The target is a Tat pathway signal sequence domain protein from Alphaproteobacteria.

Target sequence: MNMTSKALTTITLTLLALPALADTAPSMDGMPRLAIGGYDTVAYFTVGKAVPGSLDYQTVWHDARWQFANKQDLDLFLANPEKYAAQYDGHCAMGVAYENGHKDTVDPEAFTIVNGKLYVNHTKYWTNEWRKNEVGNISRADKNWVTVKDTPEPTK

Starting minibinder: SRRLRARLRQAQRIMRNLQEIREERRRKQKEETAQARAADALIGANLRLLADYMASLRRAIRRS

All structures and binding outcomes described here were predicted by computation, and none was measured in an experiment.

## Design 1: Leu18Phe

Swapping Leu18 for phenylalanine in the binder's first helix lowered predicted affinity. The leucine had only grazed the target's Gln58, Leu74 and Leu78, yet with the ring in its place the binder could not be positioned reliably. There may have been too little room for the larger side chain. The starting sequence remained the baseline.

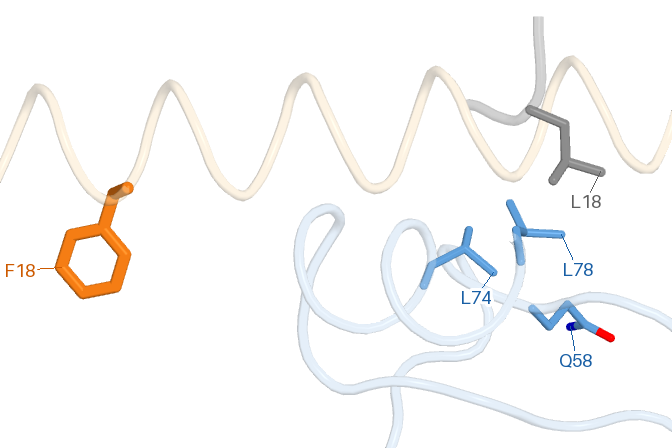
Leu18Phe laid onto the earlier pose near target Gln58, Leu74 and Leu78, with the old side chain gray, the new one orange and target residues blue. Only one of the repeated predictions is pictured each time, with dashes for its possible hydrogen bonds; some don't hold up in repeat predictions, and the text doesn't count them.

## Design 2: Tyr53Leu

With Tyr53Leu, in the binder's second helix, computed binding went down sharply. The tyrosine had rested against Met28 and Met31 in a target loop, whereas the leucine variant had no trustworthy bound arrangement. Methionines pair well with aromatic rings, and a smaller aliphatic group was probably a poor substitute.

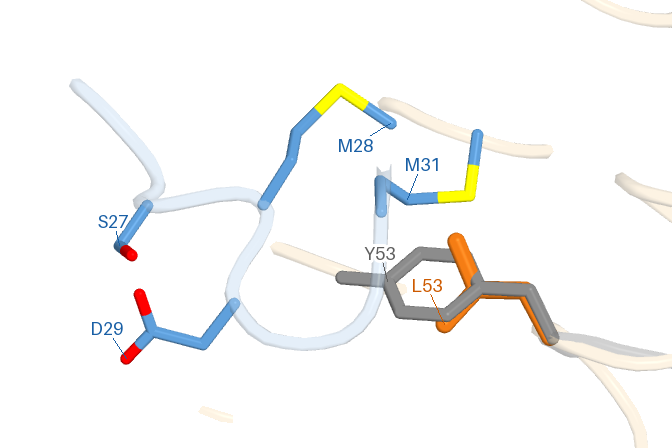
Tyr53Leu overlaid on the earlier pose, beside target Ser27, Met28, Asp29 and Met31.

## Design 3: Ile43Phe

Ile43Phe, also in the second helix, was far inferior by the score. The isoleucine had made a hydrophobic contact with Leu78 on a target helix, and after the swap the binder's placement was uncertain. Phenylalanine is hydrophobic too, so size or shape was the likely difficulty.

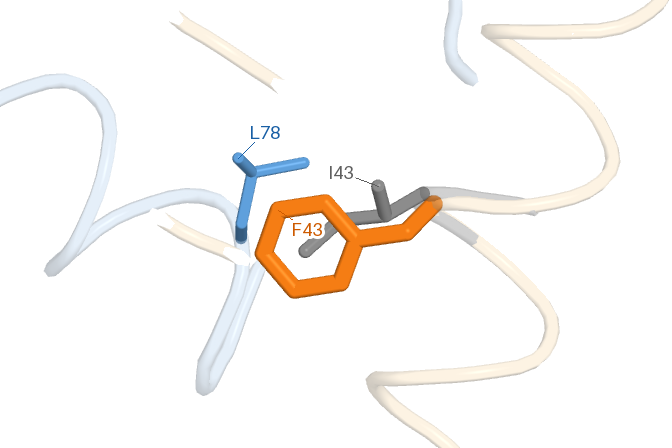
Ile43Phe next to target Leu78.

## Design 4: Arg13Gln

Predicted affinity was lower when Arg13 in the binder's first helix became glutamine. The arginine had formed a salt bridge with Asp56 in a target loop, which a neutral amide cannot do. Losing that attraction was a plausible cause, although the variant gave no dependable structure to inspect.

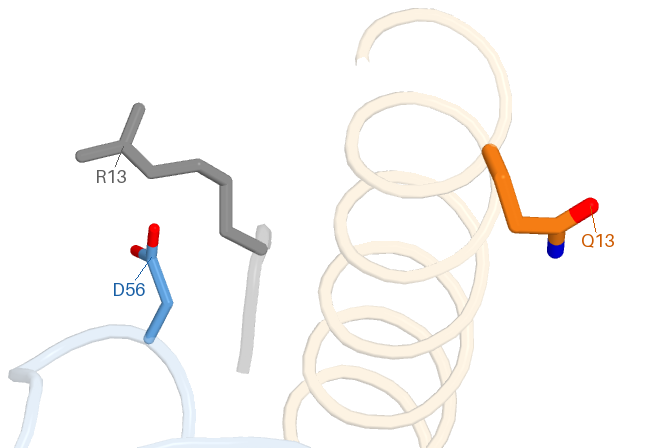
Arg13Gln superimposed on the earlier pose, with target Asp56.

## Design 5: Arg7Gln

Arg7Gln, near the start of the first helix, sent computed binding up by a large margin. The arginine had lain against target Ser27, hydrogen-bonded to its backbone and formed a salt bridge with target Asp29. The glutamine merely brushed these residues and the intervening Met28.

The contacts did not explain the gain, since apparently useful interactions had disappeared. A salt bridge in a model need not mean that a residue is the best choice for its position. Arg7Gln was carried into the new baseline.

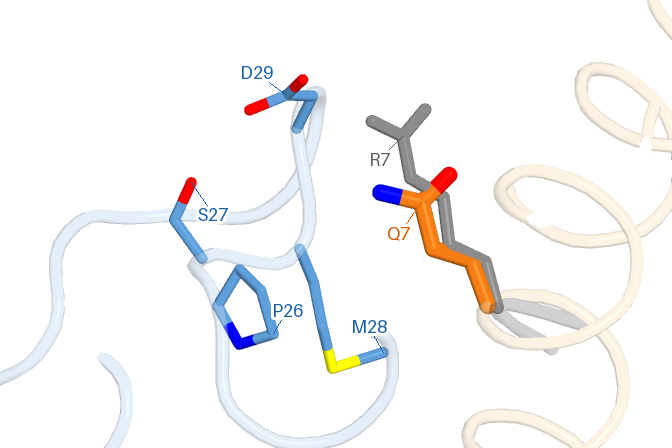
Arg7Gln alongside target Pro26, Ser27, Met28 and Asp29.

## Design 6: Leu18Lys

Against the new baseline, Leu18Lys in the first helix had much lower predicted affinity. Leucine's light contact with target Gln58, Leu74 and Leu78 gave way to a complex that could not be modelled with confidence. A charged group may have been costly so near the target's leucines.

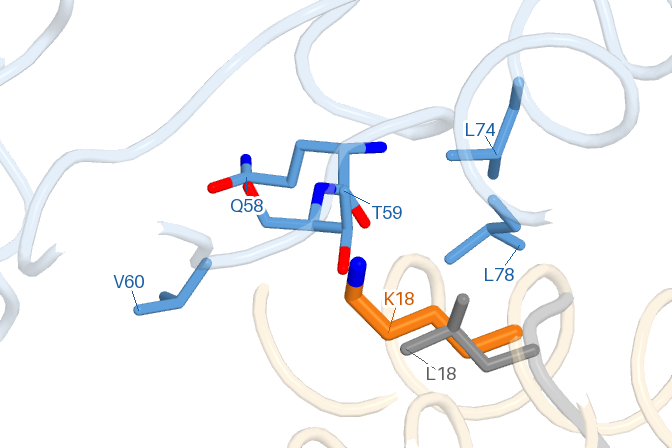
Leu18Lys laid onto the earlier pose, among target Gln58, Thr59, Val60, Leu74 and Leu78.

## Design 7: Leu18Thr

At the same position, Leu18Thr proved far inferior by the score. Where leucine had skimmed target Gln58, Leu74 and Leu78, threonine left the binder without a well-defined placement. It is shorter, more polar and less comfortable in a helix, so it could have disturbed either local packing or the binder's own fold.

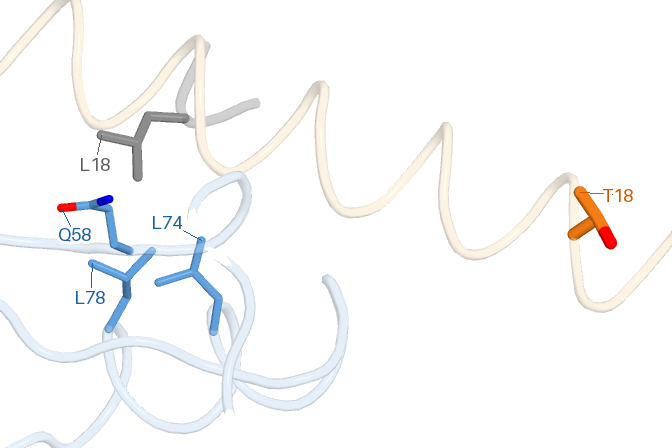
Leu18Thr overlaid on the earlier pose, near target Gln58, Leu74 and Leu78.

## Design 8: Leu18Phe with Gln7

Leu18Phe came up again, now in the binder carrying Gln7, and computed binding dropped steeply. Once more no reliable arrangement replaced the leucine's glancing approach to target Gln58, Leu74 and Leu78. Aromatic, charged and small polar replacements had all fared poorly, which suggested that leucine's size and hydrophobicity mattered more than its sparse target contacts implied.

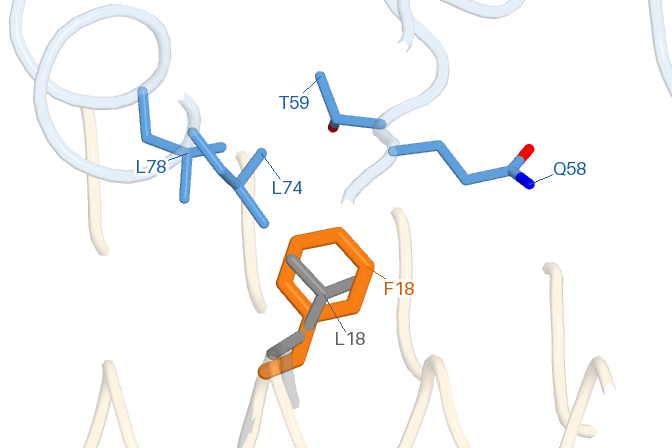
Leu18Phe with target Gln58, Thr59, Leu74 and Leu78.

## Design 9: Arg3Glu

Arg3Glu reversed a charge near the binder's amino terminus, and predicted affinity was higher. In the baseline, the arginine had paired with target Asp29. The glutamate instead hydrogen-bonded to the backbone of target Ser27, and binder Gln10 picked up a contact with target Pro26.

As at position 7, removing an arginine that bridged to Asp29 had helped. Perhaps this end of the helix sat better against the loop with less positive charge, and an acidic residue also tends to stabilize a helix's first turn. Arg3Glu joined Arg7Gln in the baseline.

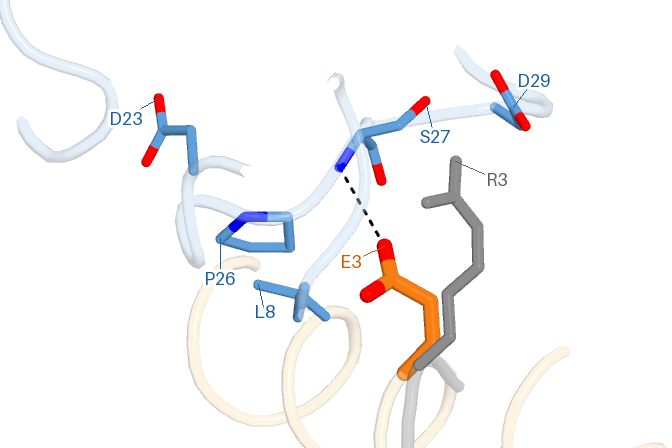
Arg3Glu with target Leu8, Asp23, Pro26, Ser27 and Asp29.

## Design 10: Glu23Arg

Glu23Arg, a charge reversal farther along the first helix, left computed binding essentially unchanged. Neither side chain made lasting contact with the target, which fitted the indifference to charge. The baseline kept Glu23.

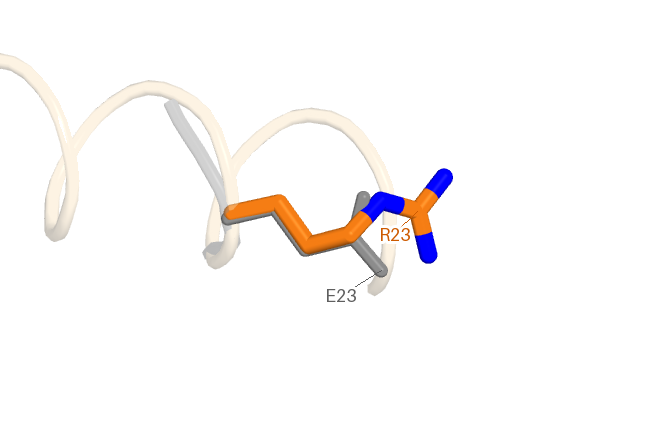
Glu23Arg, with no target residue near enough to be drawn.

## Design 11: Ile14Asn

The first-helix swap Ile14Asn was far inferior by the score. Isoleucine had leaned on Gln58 in a target strand. Asparagine kept that contact, hydrogen-bonded to the Gln58 backbone and also reached target Asp56, while binder Arg13 and Leu18 gained packing against target Asp56 and Leu74, respectively.

However, binder Gln10 lost its contacts with target Pro26 and Met28 and its hydrogen bond to the backbone of target Leu55. The new interactions apparently could not make up for the particular fit of isoleucine.

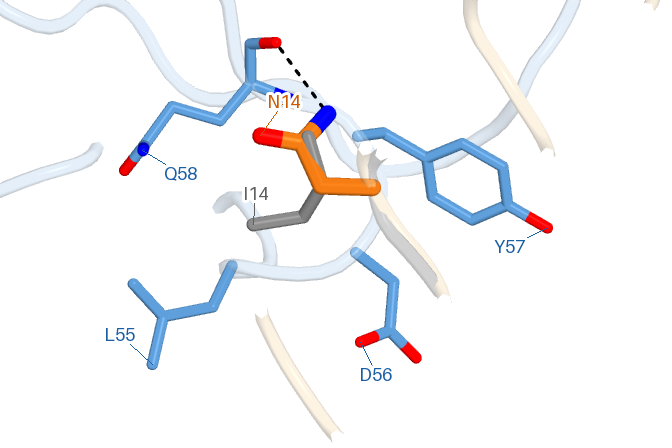
Ile14Asn, with the old binder laid onto the new pose, beside target Leu55, Asp56, Tyr57 and Gln58.

## Design 12: Arg25Phe

Replacing Arg25 in the binder's first helix with phenylalanine made predicted affinity much lower. The arginine had formed a salt bridge with Asp75 and lain against Ala79, both on a target helix, and the ring scarcely reached either. The binder also shifted: its Gln7 lost a hydrogen bond to the backbone of target Ser27, and its Gln10 and Ile21 came away from target Met28 and Asp75, respectively. A rigid ring seemed unable to follow the surface as the flexible chain had.

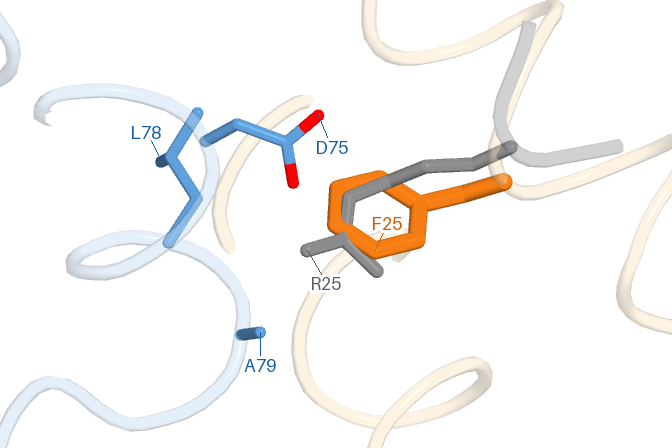
Arg25Phe beside target Asp75, Leu78 and Ala79.

## Design 13: Ile14Leu

Ile14Leu exchanged one isomer for another, and computed binding went down a long way. Both side chains sat against target Gln58, and the only contact lost was between binder Tyr53 and target Gly30. That hardly accounted for so large a drop. Taken with the asparagine result, it suggested that position 14 depended on isoleucine's branching close to the backbone, beyond simple hydrophobicity.

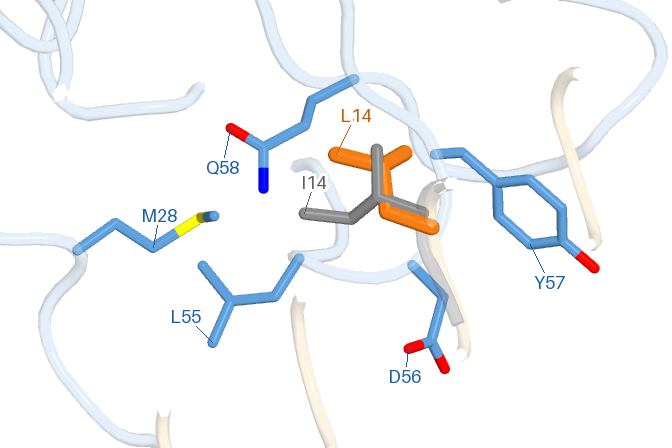
Ile14Leu among target Met28, Leu55, Asp56, Tyr57 and Gln58.

## Design 14: Tyr53Ile

In the second helix, Tyr53Ile gave much lower predicted affinity. The baseline's tyrosine had covered target Met28, Gly30 and Met31 and hydrogen-bonded to the backbone of target Asp29. Isoleucine retained only the methionine contacts.

Binder Leu49 also parted from target Met31, and binder Gln10 lost its hydrogen bonds to target Leu55 and Asp56. New packing of binder Gln7 against target Met28 and binder Arg13 against target Asp56 did not compensate. As with leucine here, an aliphatic group appeared too small to do the work of the broad ring.

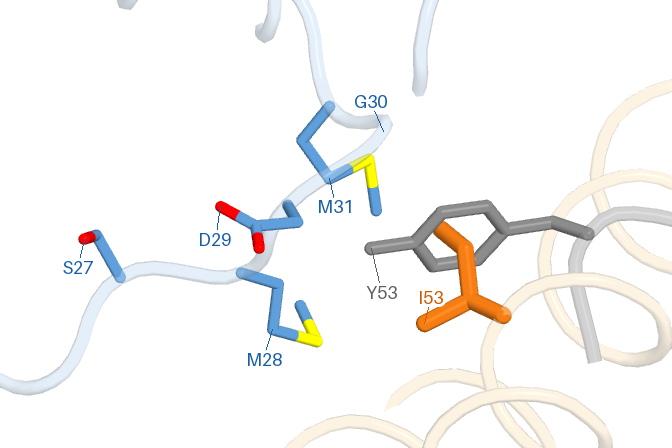
Tyr53Ile beside target Ser27, Met28, Asp29, Gly30 and Met31.

## Design 15: Arg25His

By the score, Arg25His in the first helix was far inferior to the baseline. Arginine had engaged target Asp75 and Ala79, but the histidine variant could not be placed with any certainty. Histidine is shorter, mostly neutral and, like phenylalanine, a ring, so it may have shared the same problem of reach and flexibility.

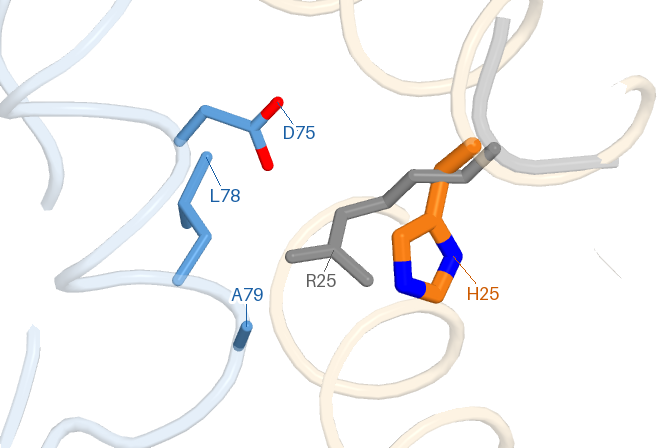
Arg25His near target Asp75, Leu78 and Ala79.

## Design 16: Arg13Ser

Shortening a first-helix side chain with Arg13Ser brought computed binding down. Serine hydrogen-bonded to target Asp56 in place of the salt bridge, and binder Ile14 gained contact with target Met28. Since glutamine had also fallen short here, Asp56 seemed to prefer a long, positively charged partner to a neutral polar one.

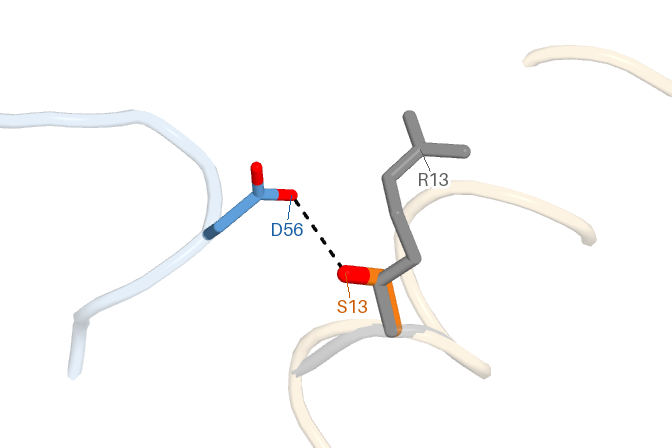
Arg13Ser next to target Asp56.

## Design 17: Gln10Met

With Gln10Met in the first helix, predicted affinity was higher. The glutamine had touched target Pro26, Met28 and Leu55, hydrogen-bonding to the Leu55 backbone and to target Asp56. Methionine kept only the packing against Met28 and Leu55, and binder Tyr53 lost its hydrogen bond to the backbone of target Asp29.

A nonpolar chain probably suited the space between these hydrophobic residues better, since an amide must shed water to form its hydrogen bonds and may gain little overall. Gln10Met was added to the baseline.

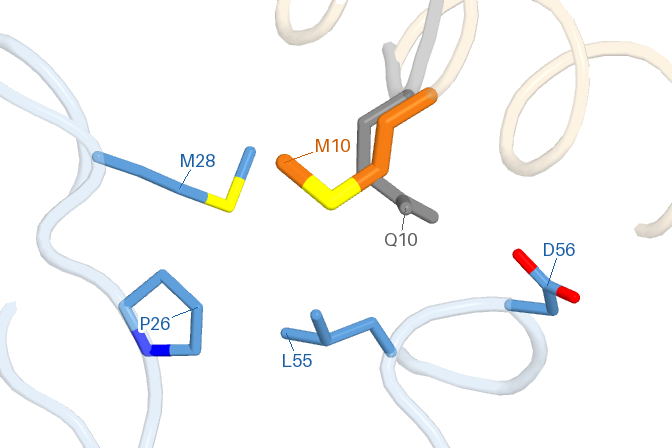
Gln10Met among target Pro26, Met28, Leu55 and Asp56.

## Design 18: Arg25Met

Arg25Met was about level with the baseline by the score. Methionine kept the contact with target Ala79 but gave up the salt bridge to target Asp75. Elsewhere, binder Glu3 gained a hydrogen bond to the backbone of target Ser27, and binder Glu24 came close to the like-charged Asp75.

Set beside the phenylalanine and histidine results, this suggested that a long, flexible chain mattered more than charge at position 25. The baseline retained arginine.

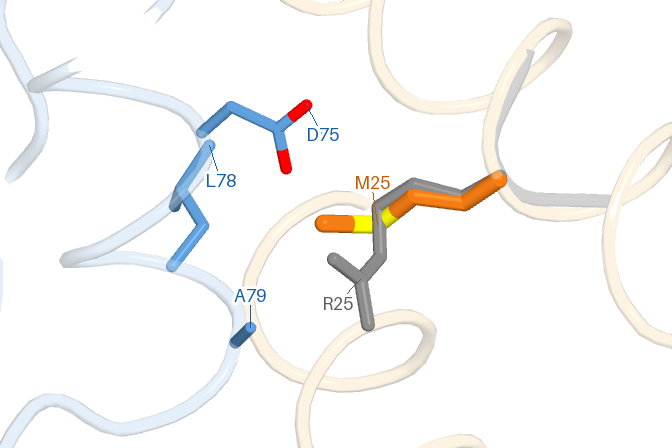
Arg25Met alongside target Asp75, Leu78 and Ala79.

## What the target wants from a binder

The best overall was design 17, which combined Arg3Glu, Arg7Gln and Gln10Met. Its predicted affinity was much higher than that of the starting binder, and its interface was modelled with confidence.

Final sequence: SRELRAQLRMAQRIMRNLQEIREERRRKQKEETAQARAADALIGANLRLLADYMASLRRAIRRS

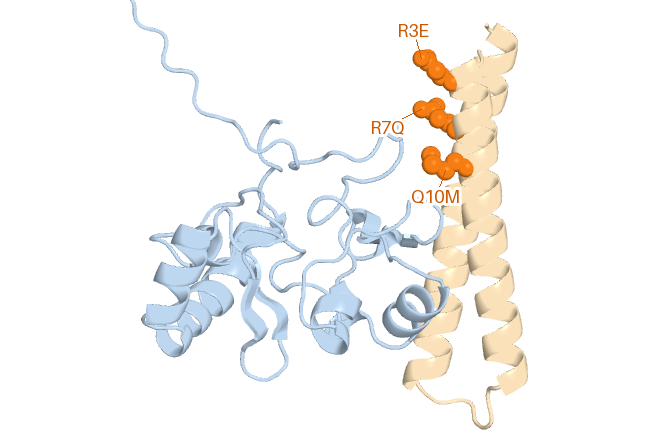
The whole final complex, with the target pale blue, the binder pale orange and the side chains changed by Arg3Glu, Arg7Gln and Gln10Met as orange spheres.

On the binder's first helix, the predictions favored hydrophobic residues of particular shapes: methionine at position 10 against target Met28 and Leu55, isoleucine at 14 against target Gln58, and leucine at 18. They also favored arginine at 13 for target Asp56, and a long, flexible arginine or methionine at 25 beside target Ala79. On the second helix, they preferred isoleucine at 43 against target Leu78 and tyrosine at 53 across target Met28 and Met31.

The rest of the modelled interface was never varied, so its preferences remained untested. Binder Ile21 lay against the target helix bearing Leu74 and Leu78, binder Leu42 against target Trp61 and Leu78, and binder Leu49 against target Met31 and Val60. Binder Glu20 and Glu24 paired with target Lys71. Hydrogen bonds ran from binder Asn17 to target Asp56, from binder Gln35 to target Ala79, and from binder Asn46 to target Thr59 and Val60.

The predictions argued against arginine at binder positions 3 and 7, despite its salt bridges to target Asp29. They likewise disfavored rings at 18, 25 and 43, lysine or threonine at 18, neutral polar residues at 13, aliphatic replacements at 53, and asparagine or even leucine at 14. Overall, they tended to favor a well-fitting side chain over additional polar contacts.